Target, a galectin from Diprotodontia, the marsupial order that includes kangaroos and koalas: MPQNMYIQELDLHHGALIKIKGDILPNASVFKINLGKDQQKLGFHYNARFNYYGDLHTIICNDLSEARWGTEQRERNFPYVKGTTVEICISFEETAYKVTTHDGYEFTFPNRLQLEKLEFASFQGDFNVRKVDFD
Starting binder, a nanobody: QVQLVESGGGLVQAGGSLRLSCTASGRIDEIEWHAWFRQAPGKEREFLATVYFFIGYQYYMDSVKGRFTISRDKGKNTVYLQMDSLKPEDTAVYYCTASFFESPTSTYWGQGTQVTVSS

In silico complex, binder last:
């Protein structure tokens, strides 16, 4: 069973670096990382899809506020292999979230909700979190 | 594809109650959360409440907190909005929506159900 992890009462400000180390399941279909204020105020939703109906090896980013999703940003660089351990680094900046993966690829997702602080994080789906460091 | 059908709207006197239903059909992945919205004439669609049944997280906007409650019938893929102590300002078309745990970040809307609260 994939494990979900929810972290509340974070106090992360612009410039914070979030380092996640975890294991992708051998039969992974999807995993998600969420950063925001609470369950329904996500400044950054990161959705990695290995083989989901119509989406093969695609990363989808979005934001969520009060049960409304924003406009999807789709990234075609997909650095993940099922059954491997990976490290994902997310920098929370004033205007964007900057994602860096082990292959050196880097992209940004705009801070469209203009969050000043991250108070909530979750890690869901076919991804077992080994370690999360907040700097 | 997922279809959402709202029902149970109608005319009710102020102070009264109604229970709205929302039935999901079609391809059904595990639903992560449900939400209800309403839209009064000439206004934009307003978020009211959300619930995550599996983790027990709930949130209600102040305008409806304590008067509205989301519940579900697990065996029938039906979500309810129990509306008590209704006021004329609750008059609107009510919409349900849902987000699926493994699905795209898209909002699925039904056609809505009209609620009219007379003074």
């Amino acid at each position: 069973m994939p494990q979900n992890m929810y972290i509340q009462e974070l106090d992360l400000h612009h410039g914070a670096l979030i380092k996640i180390k975890g294991d992708i399941l051998p039969n992974a279909s999807v995993f998600k990382i969420n950063l925001g204020k609470d369950q329904q105020k996500l400044g950054f939703h990161y959705n990695a899809r290995f083989n989901y109906y119509g989406d093969l090896h695609t990363i989808i980013c979005n934001d969520l506020s009060e049960a409304r999703w924003g406009t999807e940003q789709r990234e075609r660089n997909f650095p993940y292999v099922k059954g491997t351990t990976v490290e994902i680094c997310i920098s929370f900046e004033e205007t964007a979230y900057k994602v860096t993966t082990h292959d050196g690829y880097e992209f940004t997702f705009p801070n469209r909700l203009q969050l000043e602080k991250l108070e909530f994080a979750s890690f869901q789906g076919d991804f077992n979190v080994r370690k999360v460091d907040f700097d | 594809q997922v279809q959402l059908v709202e029902s149970g709207g109608g005319l009710v006197q102020a102070g009264g109650s109604l229970r709205l239903s929302c039935t999901a059909s079609g391809r059904i992945d595990e639903i992560e959360w449900h939400a209800w919205f309403r839209q009064a004439p000439g206004k934009e669609r307003e978020f009211l409440a959300t619930v995550y049944f599996f983790i027990g997280y709930q949130y209600y906007m102040d305008s409806v907190k304590g008067r509205f409650t989301i519940s579900r019938d697990k065996g029938k893929n039906t979500v309810y909005l129990q509306m008590d102590s209704l006021k004329p300002e609750d008059t609107a078309v009510y919409y349900c929506t849902a987000s699926f745990f493994e699905s795209p970040t898209s909002t699925y809307w039904g056609q809505g159900t009209q609620v009219t609260v007379s003074s």

Galectins are best known as proteins that bind β-galactoside sugars. Every structure and outcome described here was computed; nothing was measured at the bench. Numbering simply counts along each chain.

The site combined strand residues of the target (among them V30, K32, N47, R49, N62 and L64) with loop residues Q39, Q40, Y52, Y53, A67, R68, W69 and E72. It therefore offered aromatic and greasy patches beside charged and polar groups. The starting binder met it with all three CDRs and part of its framework. In CDR1, E32 formed a salt bridge with target K32, and W33 lay against target L64 and A67. CDR2 reached target Q39, Q40 and Y6, while CDR3 ran from target W69 across to R49 and E72. Framework residues F37, R45 and F47 contacted the loop at target E66, A67 and R68.

The template was the best design so far. Each trial edited it, and an edit was carried forward only if the trial replaced it.

## Trial 1: D29T/E32L

These two CDR1 edits gave a poorer predicted binder, so the template stayed as it was. D29 had hydrogen-bonded to target Y52, and E32 had paired with target K32 and hydrogen-bonded to target Q124. Neither T29 nor L32 kept a steady contact, and the modelled pose shifted. Leucine cannot form a salt bridge, which probably contributed to the loss, though the trial does not separate the two edits.

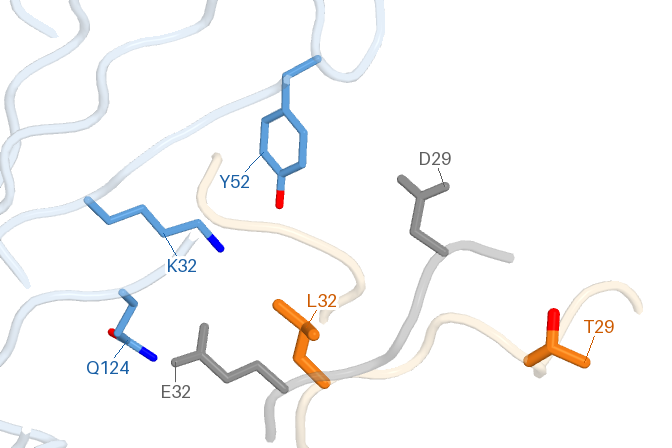
Close-up of D29T/E32L with target K32, Y52 and Q124; the old side chains are gray, the new ones orange and the target's residues blue. Each close-up shows one of several predicted models, with close polar atoms joined by dashes; the discussion ignores those that don't recur across predictions.

## Trial 2: I55V/S103G

With one edit in CDR2 and one in CDR3, predicted affinity fell sharply, and the template was kept. I55 had packed against target Y6; V55 had no steady contact. G103 retained the backbone hydrogen bond to target R49 that S103 had made. The lost contact at target Y6 may have hurt, but it seems too small to explain so large a drop.

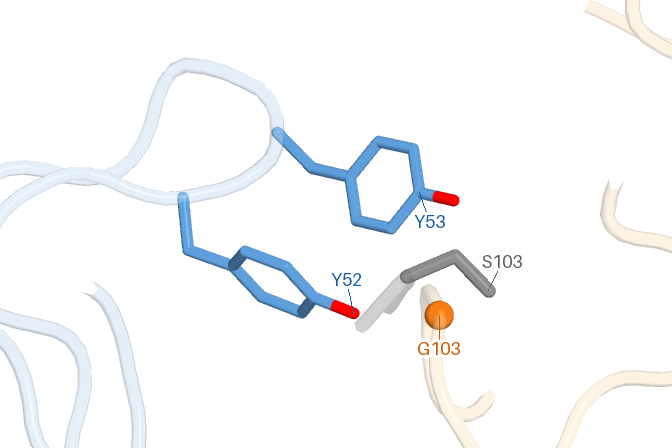
Close-up of S103G, with target Y52 and Y53 drawn.

## Trial 3: R27K/F100D

This pair, in CDR1 and CDR3, left predicted affinity about level, and the template did not change. R27 had packed on target Y53, which K27 only grazed. F100 had made just slight contact with target K32, and D100 made none that lasted. Binder E30 gained a hydrogen bond to target Y52. Lysine keeps arginine's positive charge, which may be why the first swap was tolerated.

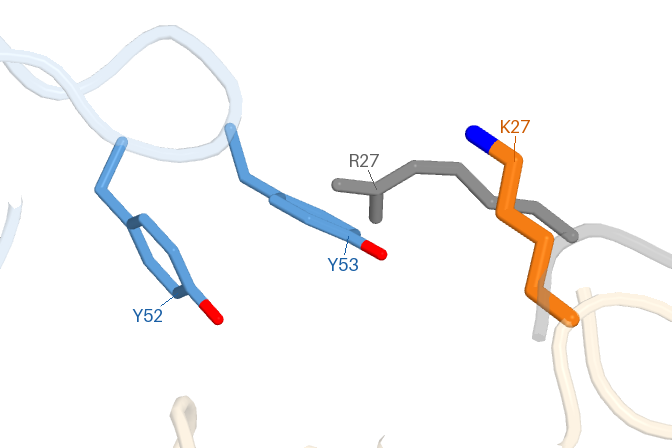
Close-up of R27K, with target Y52 and Y53 drawn.

## Trial 4: Y57S/T105S

Shortening these CDR2 and CDR3 side chains was computed to be strongly unfavorable, and the template stood. Y57 had packed on target Q39; S57 hydrogen-bonded to it instead. T105 had hydrogen-bonded to target N62 and E72 and packed on N62 and W69, whereas S105 held no steady contact. The pose also shifted. Serine offers less surface than either original residue, a likely part of the cost, but the shift blurs the cause.

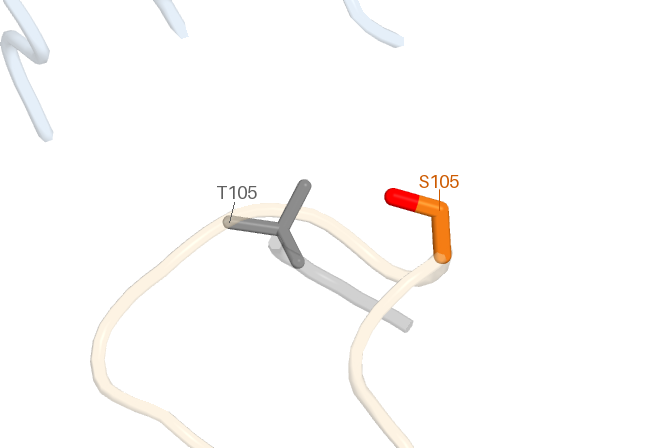
Close-up of T105S, with the old binder laid onto the new pose; no target residue is close enough to be drawn.

## Trial 5: W33N/P104W

This CDR1 and CDR3 pair was predicted to bind far worse, and neither edit was kept. W33 had packed on target L64 and A67, and P104 on target R49. The model found no dependable placement for the edited binder, so its new contacts cannot be read. Replacing a large aromatic with small, polar asparagine beside target L64 and A67 probably removed useful greasy contact.

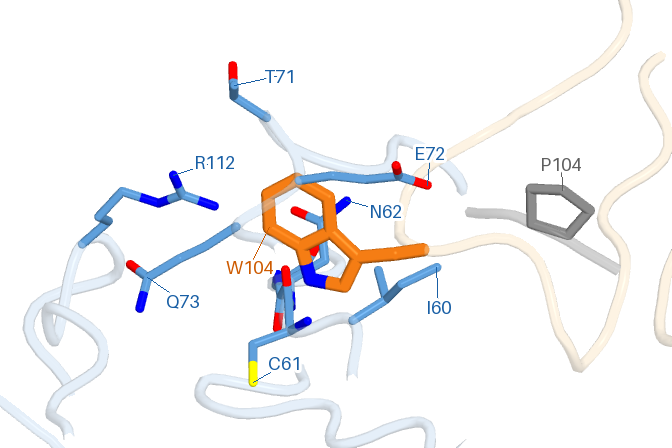
Close-up of P104W, laid onto the earlier design's pose, with target I60, C61, N62, D63, T71, E72, Q73 and R112.

## Trial 6: S103T/T107V

Both edits fell in CDR3, and together they made a poorer predicted binder; the template remained. S103's backbone hydrogen bond to target R49 disappeared, and T103 packed on target Y52 and Y53 instead. Position 107 touched target A67 and W69 only lightly before and after. Several hydrogen bonds appeared elsewhere, so the contacts do not clearly explain the decline.

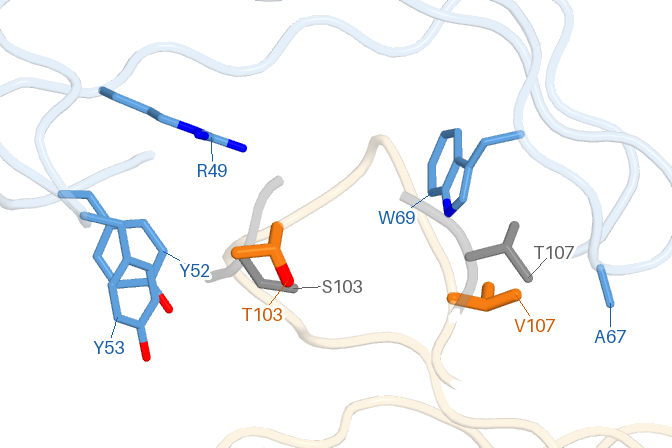
Close-up of S103T/T107V, with target R49, Y52, Y53, A67 and W69.

## Trial 7: E102F/T107N

Predicted affinity rose with these two CDR3 edits, and both entered the template. E102 had packed on target V30 and Y52 but sat near the like-charged D126 of the target. F102 spread over target V30, K32, Y52, Q124 and G125, and its backbone hydrogen-bonded to target N47 and R49. N107 packed on target R68 and W69 and hydrogen-bonded to the backbone of W69. Exchanging a negative charge for a broad aromatic plausibly suited this patch, though N107 may share the credit.

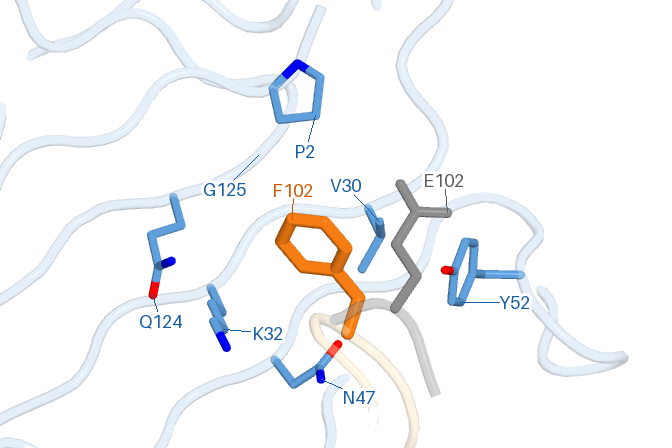
Close-up of E102F, with target P2, V30, K32, N47, Y52, Q124 and G125.

## Trial 8: S103W/P104Q

Placed next to the new F102, these CDR3 edits were computed to be unfavorable, and the template was retained. W103 took over the contacts F102 had made with target V30, K32, Y52, Q124 and G125, along with the backbone hydrogen bonds to N47 and R49. Q104, like P104, made only slight contact. Binder S99 lost its hydrogen bond to target W69. The bulky tryptophan apparently displaced F102 rather than adding to it.

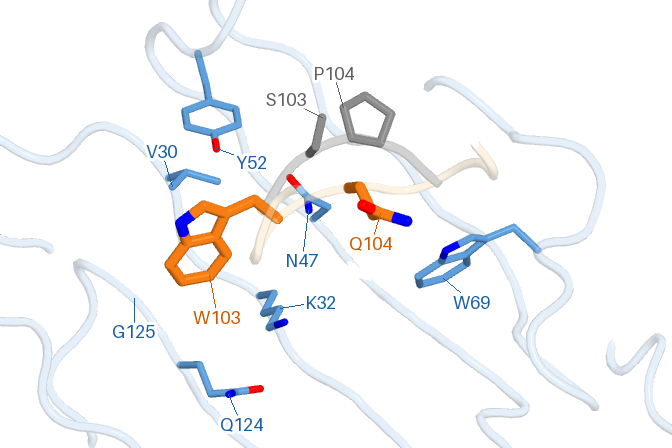
Close-up of S103W/P104Q, with target V30, K32, N47, Y52, W69, Q124 and G125.

## Trial 9: Y52V/F102Y

One edit in CDR2 and one in CDR3 were predicted to bind worse, so the template kept Y52 and F102. Y52 had packed on target Q39 and Q40 and hydrogen-bonded to both; V52 packed on Q39 alone. Y102 contacted only target V30 and Y52, losing the backbone hydrogen bonds to N47 and R49. Valine's smaller, non-aromatic side chain likely covered the glutamines less well, but either edit could have driven the result.

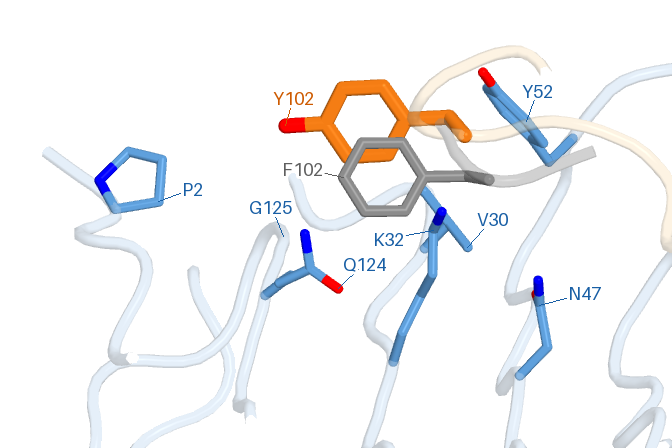
Close-up of F102Y, with target P2, V30, K32, N47, Y52, Q124 and G125.

## Trial 10: Y52F/S103D

This CDR2 and CDR3 pair was a better predicted binder and became the template. F52 gave up the hydrogen bonds of Y52 but still packed on target Q39 and Q40. D103 replaced a backbone hydrogen bond to target R49 with a salt bridge, despite lying near the like-charged E72. The opposite charges of D103 and target R49 offer a plausible reason for the gain, although F52 was never tested apart from it.

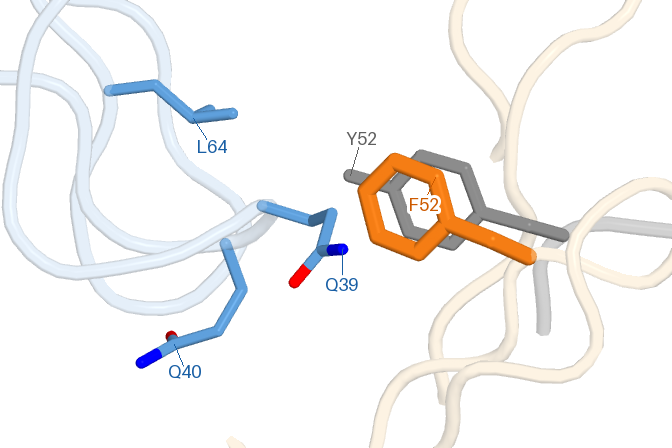
Close-up of Y52F, with target Q39, Q40 and L64.

## Trial 11: Y59Q/N107R

Predicted affinity dropped steeply after these CDR2 and CDR3 edits, and the template held. Y59 had packed on target Q40, while N107 had hydrogen-bonded to the backbone of target A67 and W69. No reliable pose emerged for the edited binder, leaving its contacts unknown. Arginine brought a positive charge close to target R68, which may have been unwelcome.

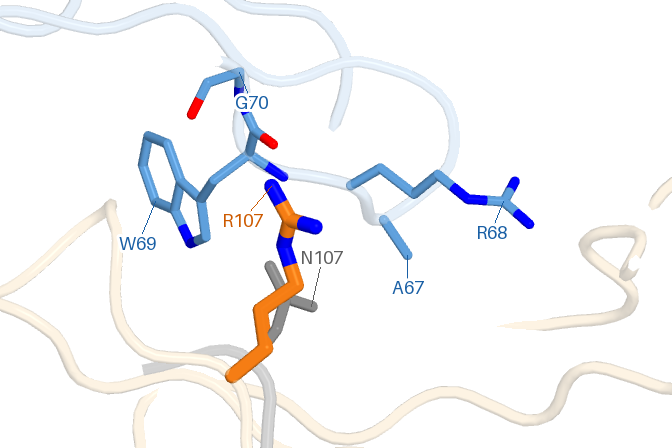
Close-up of N107R, laid onto the earlier design's pose, with target A67, R68, W69 and G70.

## Trial 12: W33F/I55T

Together, these CDR1 and CDR2 edits were computed to be favorable, and both joined the template. F33 kept the packing of W33 on target L64 and A67 but not on W69. T55 held the contacts of I55 with target Y6 and Q39 and added a hydrogen bond to Q39. Threonine's polar hydroxyl probably suited that glutamine, though the two edits were not separated.

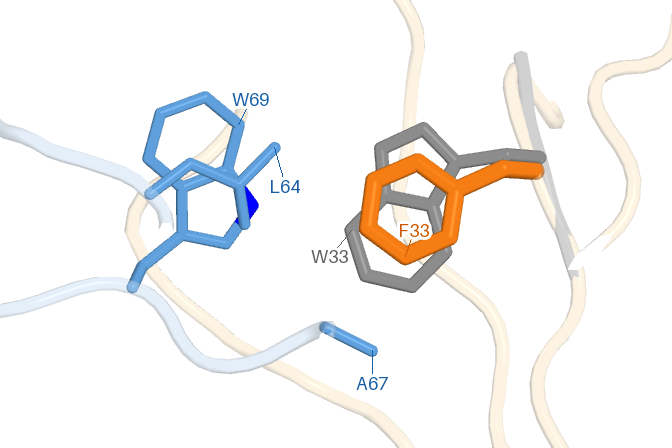
Close-up of W33F, with target L64, A67 and W69.

## Trial 13: S99T/N107Y

These CDR3 edits produced a poorer predicted binder, and the template was unchanged. S99 had hydrogen-bonded to target W69; T99 packed on it instead. Y107 preserved the hydrogen bond to the backbone of target A67 and added packing on A67 and W69. Losing the polar link from S99 may have outweighed the extra aromatic contact.

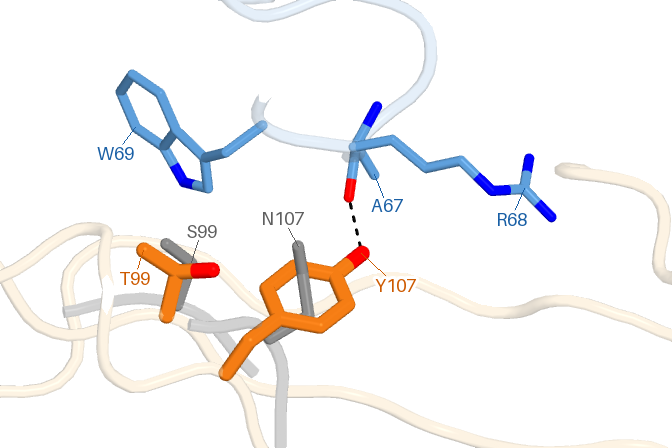
Close-up of S99T/N107Y, with target A67, R68 and W69.

## Trial 14: F52L/F101L

Swapping a phenylalanine for leucine in both CDR2 and CDR3 was predicted to bind worse, and the template kept both aromatics. L52 still packed on target Q39 and Q40. L101 retained its backbone hydrogen bond to target K32 and its packing there, but lost contact with Q124. Leucine lacks an aromatic ring, so these contacts may have been weaker in kind.

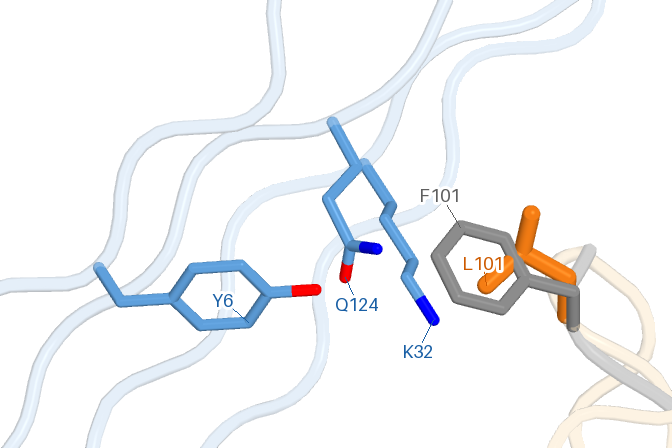
Close-up of F101L, with target Y6, K32 and Q124.

## Trial 15: E32D/F52L

The CDR1 and CDR2 edits lowered predicted affinity, and the template stayed put. D32 kept the salt bridge with target K32, while L52 packed on target Q39 but no longer on Q40. Binder F102 also lost contact with target F31 and Q124. Since the charge at position 32 survived, the weaker cover over the glutamines is a plausible cause, not a proven one.

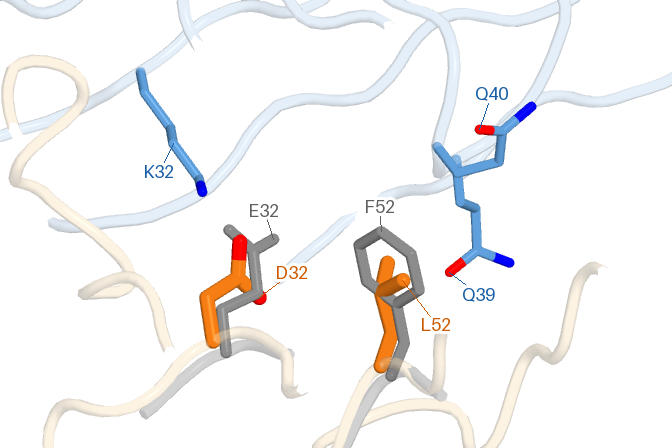
Close-up of E32D/F52L, with target K32, Q39 and Q40.

## Trial 16: T50I/Y59G

Both edits lay in CDR2, and the result was a poorer predicted binder; the template was not replaced. I50 packed on target Q40 and A67, where T50 had made only slight contact with Q40. G59 barely met target Q40, on which Y59 had packed. Glycine has no side chain to cover that glutamine, and the gain at position 50 evidently did not make up the difference.

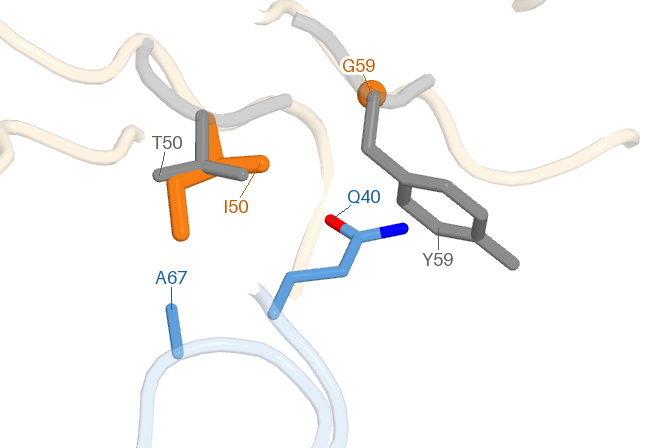
Close-up of T50I/Y59G, with target Q40 and A67.

## Trial 17: Y57N/T105S

This CDR2 and CDR3 pair left predicted affinity essentially unchanged, and the template was kept. Y57 had hydrogen-bonded to target D38 and packed on D38, Q39 and Q40; N57 made only a hydrogen bond to Q39. S105 preserved the hydrogen bond to target E72 but not the packing. The contacts do not show why these losses cost so little.

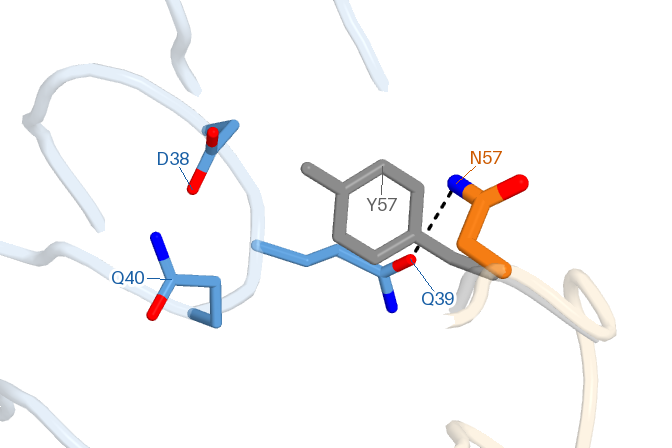
Close-up of Y57N, with target D38, Q39 and Q40.

## Trial 18: F54D/N107Y

With these edits in CDR2 and CDR3, the prediction was roughly even, and the template stood. F54 had packed on target N4 and Y6; D54 packed on Y6 and hydrogen-bonded to Y6 and Q124. Y107 again kept the hydrogen bond to the backbone of target A67. New polar contacts may have offset the lost aromatic packing.

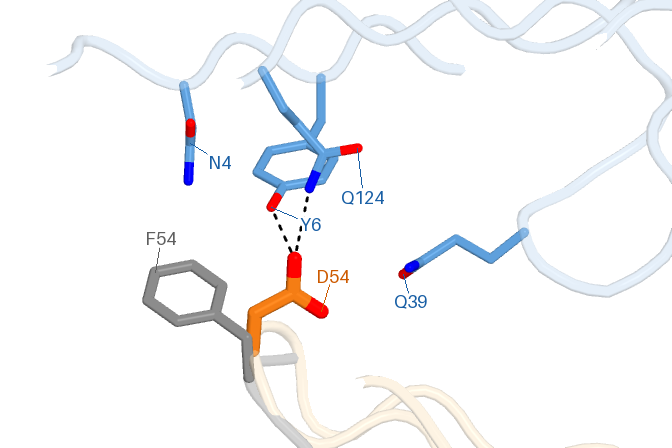
Close-up of F54D, with target N4, Y6, Q39 and Q124.

## The best design

The best design was the template formed in trial 12, carrying W33F, Y52F, I55T, E102F, S103D and T107N. It was predicted to bind far better than the starting binder.

Final binder: QVQLVESGGGLVQAGGSLRLSCTASGRIDEIEFHAWFRQAPGKEREFLATVFFFTGYQYYMDSVKGRFTISRDKGKNTVYLQMDSLKPEDTAVYYCTASFFFDPTSNYWGQGTQVTVSS

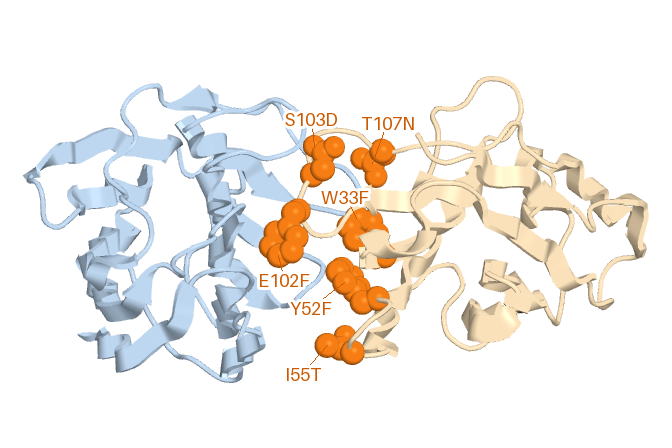
The whole final complex, with the target pale blue, the binder pale orange and the side chains that differ from the start as orange spheres.

## What this target wants from a binder

The predictions favor an aromatic core. Phenylalanine at 102 covered target V30, K32, Y52, Q124 and G125, and phenylalanine at 52 lay over target Q39 and Q40. Leucine at 52 fared worse in both pairs that included it, and valine did so in its one. At 33, an aromatic against target L64 and A67 is favored over asparagine. Keeping aromatics at 59 and 101 also looks prudent, though every replacement there was tested alongside another edit.

Charge should be placed to match. An acid at 32 pairs with target K32, and aspartate at 103 pairs with target R49. Polar groups are useful at the edges: threonine at 55 near target Q39, serine at 99 near target W69, and asparagine at 107 near the backbone of target A67.

The predictions argue against crowding F102 with tryptophan at 103, and they give reason for caution about arginine at 107. Positions 27, 54, 57 and 100 appeared more forgiving, at least in some pairings. Because edits always came in pairs, these lessons about single positions remain inferences.